Biochemist: Which surface does the binder cover on this target, a putative ATP-dependent RNA helicase from Ecdysozoa?

The target sequence is MGKTAVFVLATLQQLDPVDGQVSVLVMCHTRELAFQISKEYERFSKYLPSVRVGVFFGGMNISNDEKLLKSSCPHVVVATPGRALALVRSRKLQLKHIKHFVLDECDKMLEQLDMRRDVQEIFRNTPHEKQVMMFSATLSKDIRPVCLKFMQDVITPNSLHPSHTTPPLGQPASLSRSPASVLRG

The starting minibinder is MSKFSKALLEFLQEILDIVEDAQRKGYNVRVAVIVVDEDDDEDTLGAALRELRSWMRRWRRRR

The predicted pose of the binder on its target:
């Protein structure tokens, strides 16, 4: 399982596909990464009927993206910021049903000021009610206090510290038997 | 603080300001930062997935 599978599996488990509605938006900084992510979504979604995945990035004719959005609107969009924003501004990509907003490799994406501004504008076009997931290879000591002050959770799996790993046995695991937990296995 | 950390901090601050305003208005919005690397082993990635699934289920439950 690669690192991409973490958010692919997690978001697919929560996805309730509705025709004509984009509910998952994944942002990444390169065309190659966008393509890789879209392939992971396709691979895992073949066991989930009717889930459609769209991938949008610059360097290709935007009219193809627009036709796909009109005729076969994906439930999951994987995109680079510039192309996604162009599609949002032209009203071809509508984000009003987004439930999950994912930033992959956000440390690399945010190095580029244009991408940072593009992502901020895209984010402002999503609903208030949603889950936001930011994936990074690093979390510096300078960033951790900001995360703790403003955010609900920081997930750092490379630590074996009890507060950062799976919960102690028994407590959340018993809740995992709800109808949604059947998909967890 | 590296330039990468500063840029990430500024972006996080801007996003979190928007999220905090939405939360003050009563909207159910949640944010997680997940620290994973391509070199992490399968056990580490599996733990991240379990934690993320638990976090996402809490949002759905609280709607």
């Amino acid at each position: 399982m690669g690192k991409t599978a973490v958010f692919v599996l997690a978001t697919l488990q929560q996805l309730d596909p509705v025709d004509g509605q984009v509910s998952v938006l994944v942002m990444c900084h390169t065309r190659e990464l966008a393509f890789q992510i879209s392939k992971e979504y396709e691979r895992f979604s073949k066991y989930l009927p009717s889930v459609r995945v769209g991938v949008f990035f610059g360097g290709m004719n935007i009219s193809n993206d627009e036709k796909l959005l009109k005729s076969s609107c994906p439930h999951v969009v994987v995109a680079t910021p510039g192309r996604a924003l162009a599609l949002v501004r032209s009203r071809k990509l509508q984000l009003k049903h987004i439930k999950h907003f994912v930033l992959d490799e956000c440390d690399k994406m945010l190095e580029q000021l244009d991408m940072r501004r593009d992502v901020q504008e895209i984010f402002r076009n999503t609903p208030h009610e949603k889950q936001v997931m930011m994936f990074s290879a690093t979390l510096s000591k300078d960033i951790r206090p900001v995360c703790l002050k403003f955010m609900q959770d920081v997930i750092t799996p490379n630590s074996l510290h009890p507060s950062h790993t799976t919960p102690p046995l028994g407590q959340p695991a018993s809740l995992s038997r709800s109808p949604a937990s059947v998909l967890r296995g | 603080m590296s330039k990468f950390s500063k840029a990430l901090l500024e972006f996080l601050q801007e996003i979190l300001d928007i999220v905090e305003d939405a939360q003050r208005k009563g909207y159910n919005v949640r944010v997680a930062v997940i620290v994973v690397d391509e070199d992490d082993d399968e056990d580490t990635l599996g733990a991240a997935l379990r934690e993320l699934r638990s976090w996402m289920r809490r949002w759905r439950r609280r709607r």

Structural biologist: It covers a largely hydrophobic stretch of strands and flanking helices. The binder's first helix lies against target L110, F123 and M134, its strand pairs with target residues 130 to 136, and its second helix covers target V6, A10 and M133. All structures and binding effects here are inferred by computation, not observed.

Biochemist: What happens when the binder takes V33L and V35G?

Structural biologist: Computed binding goes up. In the binder's strand, L33 keeps valine's contacts with target C147 and M151 and also reaches M134 and L139. G35 gives up side-chain packing, but both positions now form backbone hydrogen bonds with target I155, and L33 with D153 too. Better filling and added strand pairing may both contribute. This variant becomes the reference, the design that subsequent replacements build on.

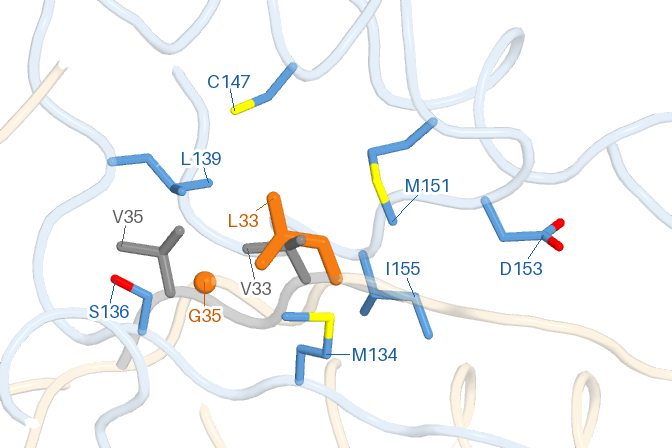
V33L and V35G near target M134, L139, D153 and I155, with old side chains gray, new ones orange and target residues blue. Throughout, dashed lines are the polar contacts of just the one model drawn; the text goes by what most predictions agree on, which may be fewer bonds.

Biochemist: What about L16G with V29T?

Structural biologist: Predicted affinity rises, and both enter the reference. At the start of the strand, T29 trades packing against target K130 for packing and a backbone-directed hydrogen bond at H128, which plausibly suits its hydroxyl. In the first helix, G16 loses target F150 and M151, although binder L12 picks up F150. Their separate contributions are unknown.

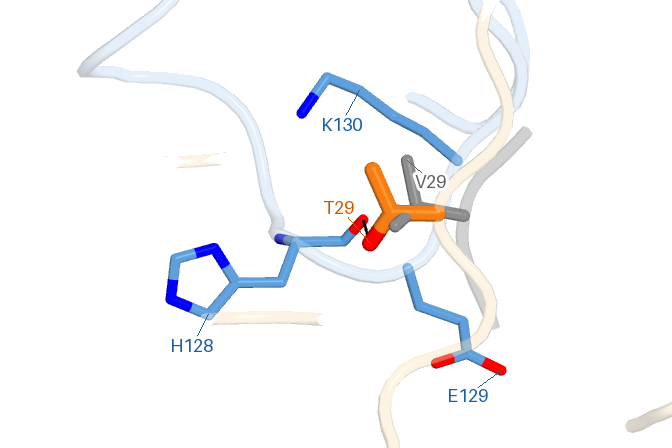
V29T beside target H128, E129 and K130.

Biochemist: And D40L with R58H?

Structural biologist: The pair is predicted to be very damaging. Neither loop position 40 nor second-helix position 58 touches the target steadily, before or after. Binder W55 loses a hydrogen bond to target Q131, but the contacts hardly explain so large a drop.

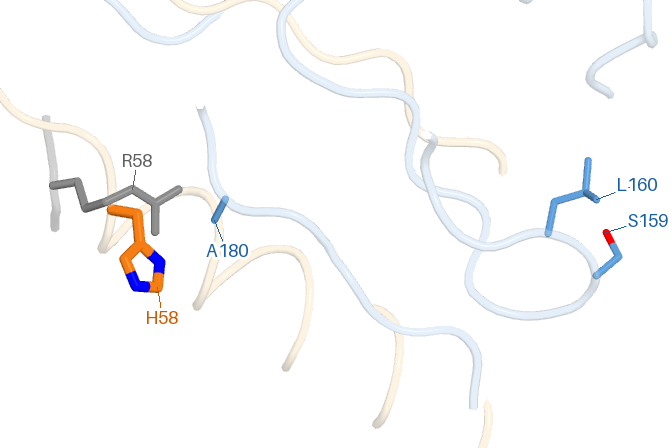
R58H with target S159, L160 and A180.

Biochemist: How do A22W and W55N fare?

Structural biologist: They underperform in silico, and the pose shifts. First-helix W22 adds target F123 to its H128 contact. In the second helix, N55 hydrogen-bonds to target D153 but gives up tryptophan's packing on Q131, M133 and I155. Losing that broad ring may outweigh the gains.

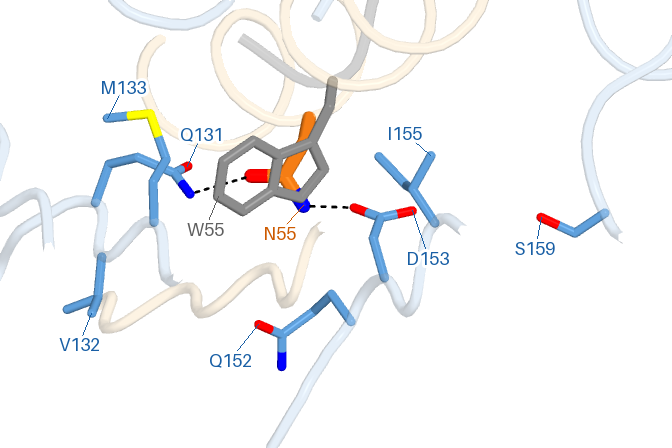
W55N near target Q131, M133, D153 and I155.

Biochemist: What do S5K and L52Q do?

Structural biologist: Computed binding goes down sharply. The variant cannot be placed reliably, so its contacts are unknown. In the reference, binder S5 grazes target I143, while L52 sits against A10 and M133. A polar amide may suit that greasy patch poorly, though the lysine could also be responsible.

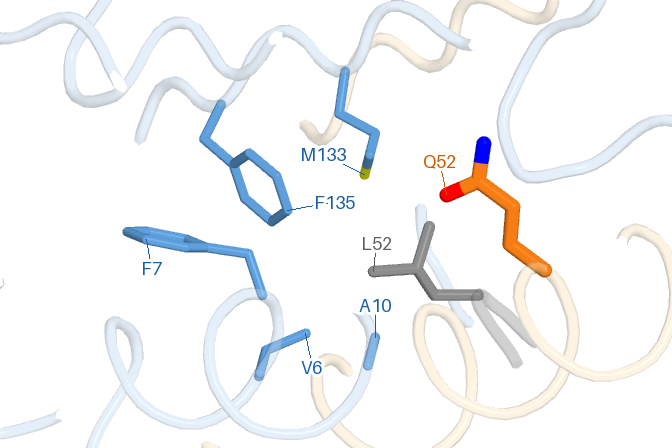
L52Q near target A10 and M133, with the variant laid onto the earlier pose.

Biochemist: Suppose the replacements are I15F and E51D.

Structural biologist: Predicted affinity falls steeply. First-helix F15 keeps target F123 and adds V132, M134 and F150, while second-helix D51 moves from target P157 to L160. The pose shifts, perhaps to accommodate the ring, so touching more residues need not mean fitting better.

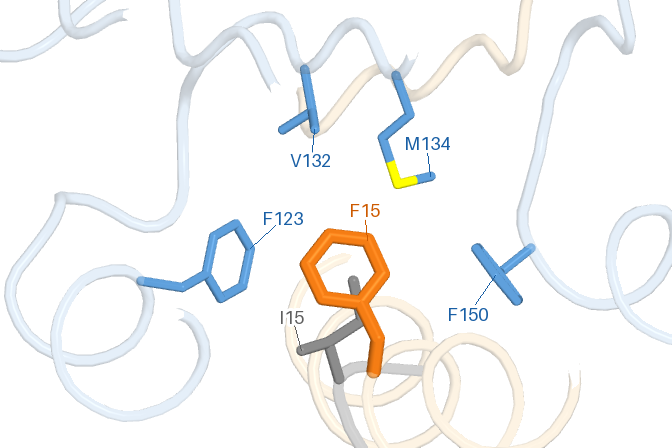
I15F among target F123, V132, M134 and F150.

Biochemist: And R53Q with M56N, both in the second helix?

Structural biologist: That combination is predicted to be harmful. Q53 preserves arginine's hydrogen bond to target Q13. N56 hydrogen-bonds to target Q131 and the A10 backbone, but loses methionine's packing on A10, T11 and H100. The new bonds seem a poor exchange for a long nonpolar side chain.

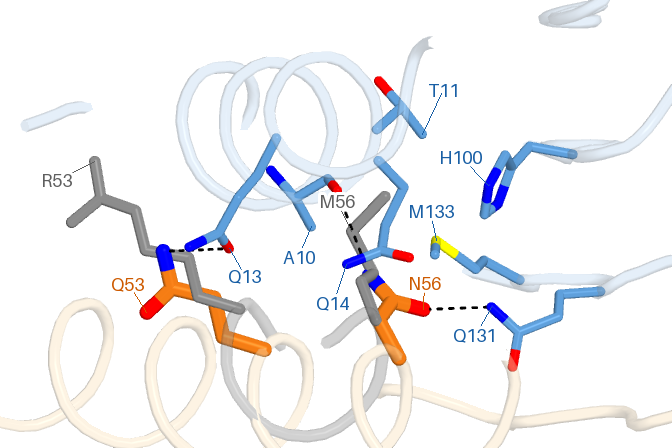
R53Q and M56N near target A10, Q13, Q14 and Q131.

Biochemist: What comes of F4G, K25R and I34V?

Structural biologist: This variant outperforms the reference in silico and takes its place. In the first helix, G4 exchanges packing on target D107 and E111 for a backbone hydrogen bond to E111, and R25 just brushes H128. Strand residue V34 retains its backbone pairing and target F135, trading M133 for I155. Removing a hydrophobic ring from acidic neighbors might help, but no replacement is isolated.

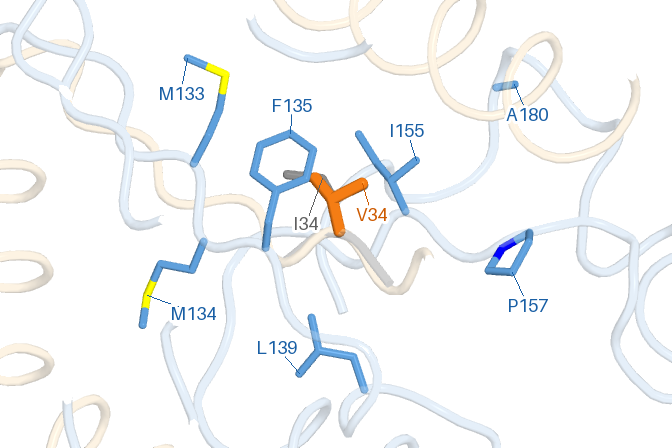
I34V near target M133, F135 and I155.

Biochemist: How about L9W, R53Y and W59L?

Structural biologist: Computed binding goes down. Binder W9 touches target V146 just as leucine does, and Y53 loses the hydrogen bond to target Q13. Near the end of the second helix, L59 keeps only Q131 of a patch that includes target K99, E129 and K130. Tryptophan's flat face probably covers those long side chains better.

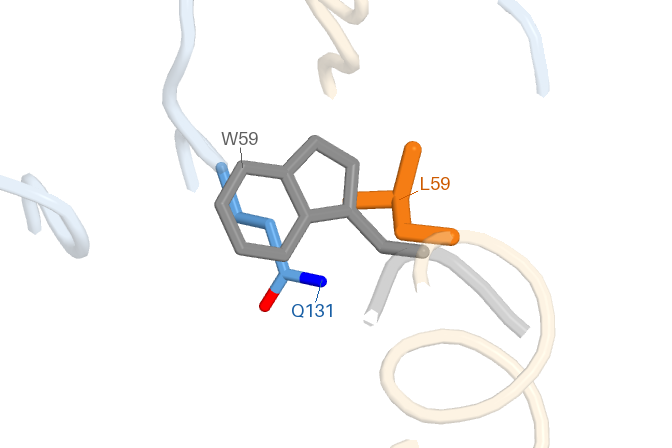
W59L beside target Q131, with the old binder laid onto the new pose.

Biochemist: What is the effect of S5D with R30H?

Structural biologist: Predicted affinity falls. D5 gains a hydrogen bond to target S140. In the strand, H30 keeps the backbone pairing and escapes the like charge of target R184, but forfeits the salt bridge to D153. That missing charge pair is a plausible cause.

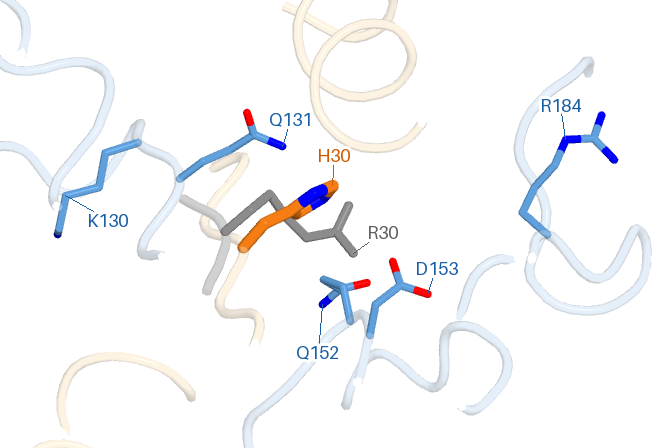
R30H near target Q152, D153 and R184.

Biochemist: And A32V with R58Y?

Structural biologist: They underperform badly in silico. Strand residue V32 keeps its backbone bonds and adds packing on target M133, D153 and I155, while Y58 loses target L183. The pose shifts, and binder V36 and D37 lose their contacts. Valine may crowd a space that fits alanine, although both variants altering R58 fare very poorly.

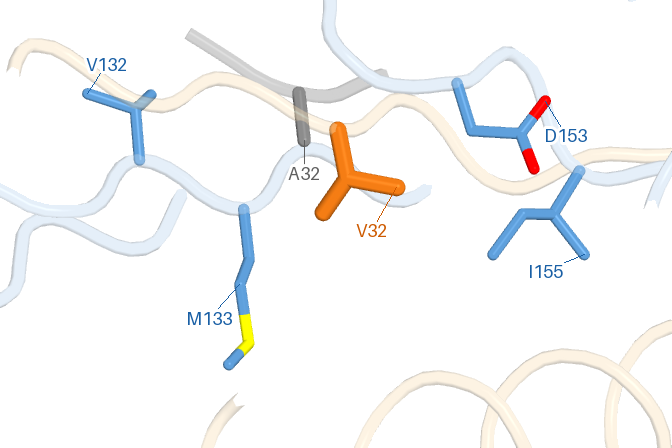
A32V near target M133, D153 and I155.

Biochemist: What about T44D and M56S?

Structural biologist: Together they are predicted to be severely damaging. Early in the second helix, D44 only skims target P157, where threonine packs. S56 hydrogen-bonds to target A10 and Q131 but loses all of methionine's packing. As with asparagine, a short polar side chain probably leaves the pocket underfilled.

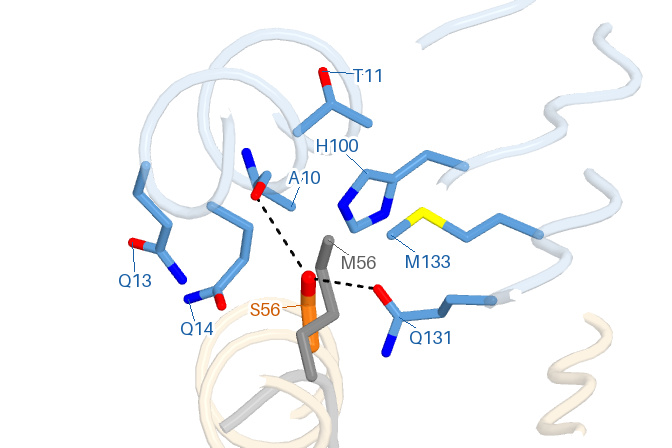
M56S near target A10, H100, Q131 and M133.

Biochemist: And if M56S comes with A22Y and D43E?

Structural biologist: Computed binding goes down, though less steeply. Y22 touches target H128, as alanine already does, and position 43 still has no lasting contact. S56 touches only target Q14. The result again suggests that methionine matters, while the partner replacements seem to affect the size of the loss.

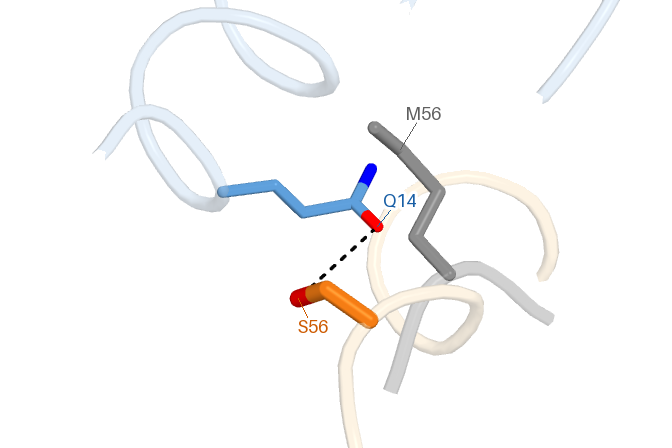
M56S beside target Q14, with the old binder laid onto the new pose.

Biochemist: How do V34L, E51M and R62I turn out?

Structural biologist: Predicted affinity falls a long way. L34 contacts the same target residues as valine, M51 adds target L160, and I62, near the binder's end, removes a like-charge approach to target R184. Binder D37 and W55 each lose a contact, but little here accounts for such a decline.

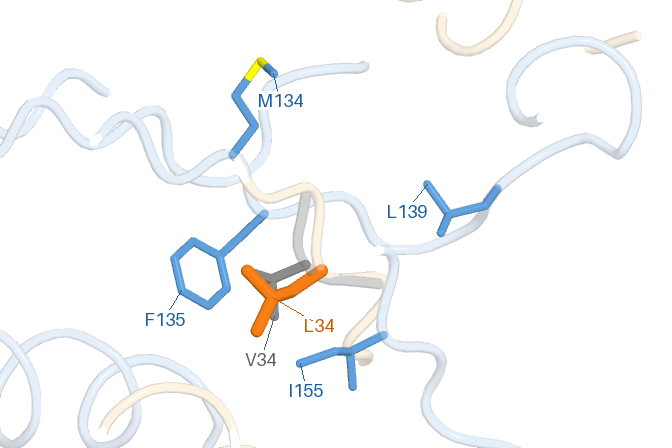
V34L near target M134, F135 and I155.

Biochemist: What does R30H do alongside T44D?

Structural biologist: The variant underperforms in silico. H30 now hydrogen-bonds to target Q131 but again lacks the D153 salt bridge, and D44 again loosens contact with target P157. Each replacement has fared poorly with another partner, which casts suspicion on both without separating them.

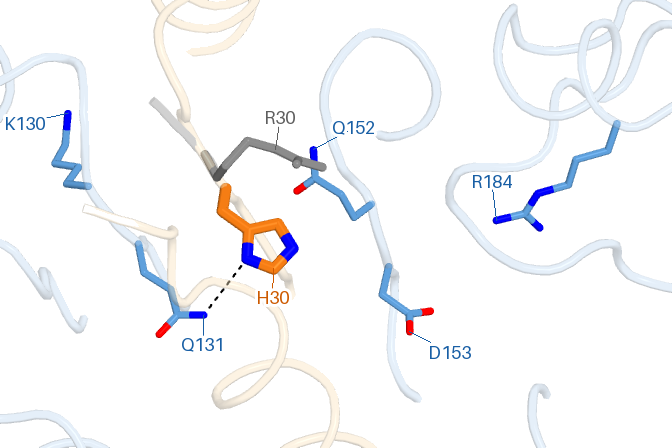
R30H near target Q131, D153 and R184.

Biochemist: And V34T with W55Q?

Structural biologist: These are predicted to be very harmful. T34 keeps valine's contacts but brings a hydroxyl to the nonpolar target residues F135 and I155. Q55 loses tryptophan's hydrogen bonds and M133 packing, only grazing target Q131, D153 and I155. Like asparagine, glutamine seems unable to stand in for the ring.

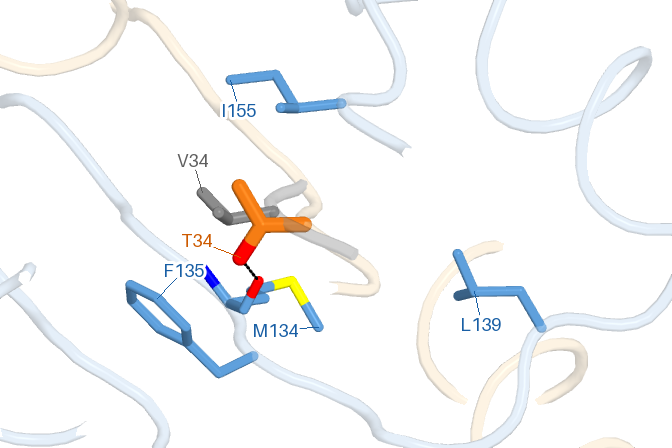
V34T beside target F135 and I155.

Biochemist: What follows from E38W and L49Y?

Structural biologist: Computed binding goes down. Loop residue W38 makes scant contact with target K3, whose charge better suits glutamate. Second-helix Y49 loses target V6, reaches V182 and hydrogen-bonds to target Q13, while binder R53 loses its own bond there. Tyrosine may simply displace an existing interaction.

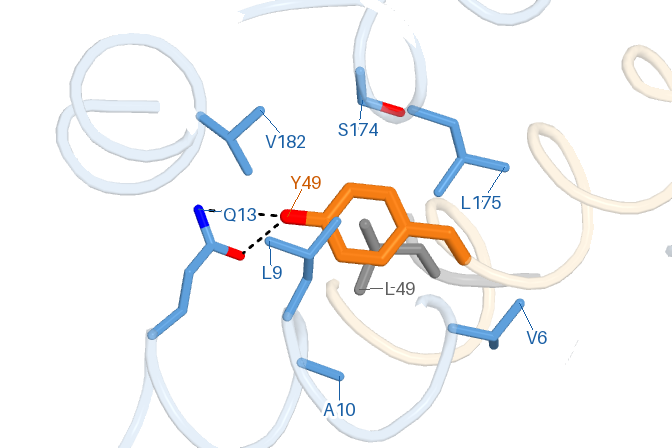
L49Y near target V6, L9, Q13 and V182.

Biochemist: How does V31A with L52I compare?

Structural biologist: Predicted affinity falls. Strand residue A31 still touches target V132, with less side chain to offer. I52 keeps target M133 and gains F135 but loses A10 and I155. Since isoleucine is as hydrophobic as leucine, shape may matter here as well as polarity.

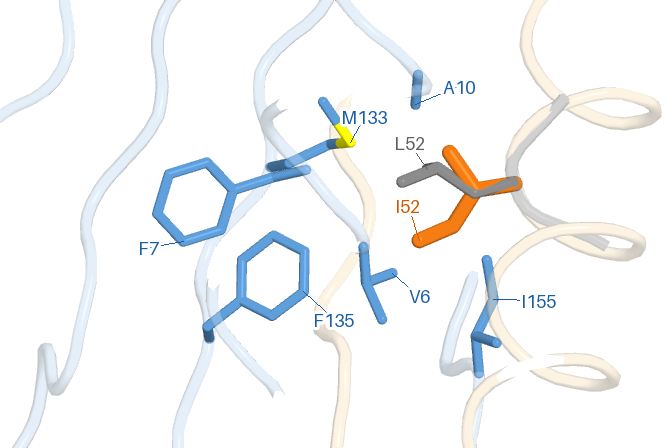
L52I near target A10, M133, F135 and I155.

Biochemist: Which design comes out best overall?

Structural biologist: The one carrying F4G, L16G, K25R, V29T, V33L, I34V and V35G. Its predicted binding is far better than the starting design's, and its interface is modelled with confidence.

Its sequence is MSKGSKALLEFLQEIGDIVEDAQRRGYNTRVALVGVDEDDDEDTLGAALRELRSWMRRWRRRR

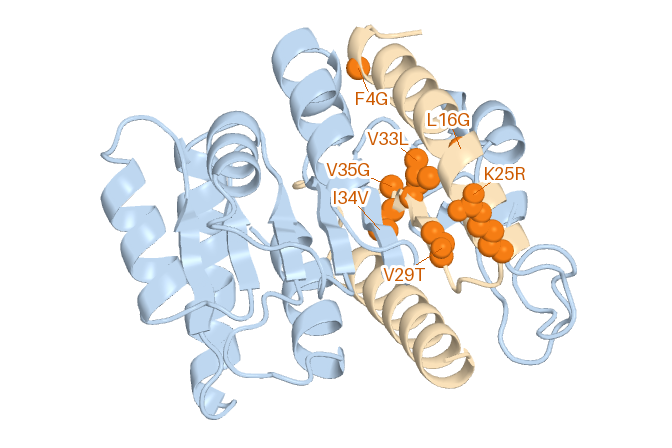
The final complex, with the target pale blue, the binder pale orange and side chains that differ from the start as orange spheres.

Biochemist: So what does this target want from a binder?

Structural biologist: The predictions favor a strand whose backbone pairs with target residues 130 to 136 on one side and D153 and I155 on the other. Along it, they favor threonine at binder position 29, arginine at 30 for the salt bridge, small alanine at 32, leucine at 33 and valine at 34, followed by glycine.

In the first helix, binder F11, never varied, and I15 cover the hydrophobic patch around target F123 and M134. In the second, the predictions favor leucines at 49 and 52, tryptophans at 55 and 59, and methionine at 56 to fill the surface around target A10, Q131 and M133.

They disfavor shorter polar side chains at binder positions 52, 55 and 56, even when these add hydrogen bonds. They also argue against extra bulk at 15, 22 and 32, aspartate at 44, and giving up R30 or R58. Every variant combines replacements, so each single-position preference remains an inference.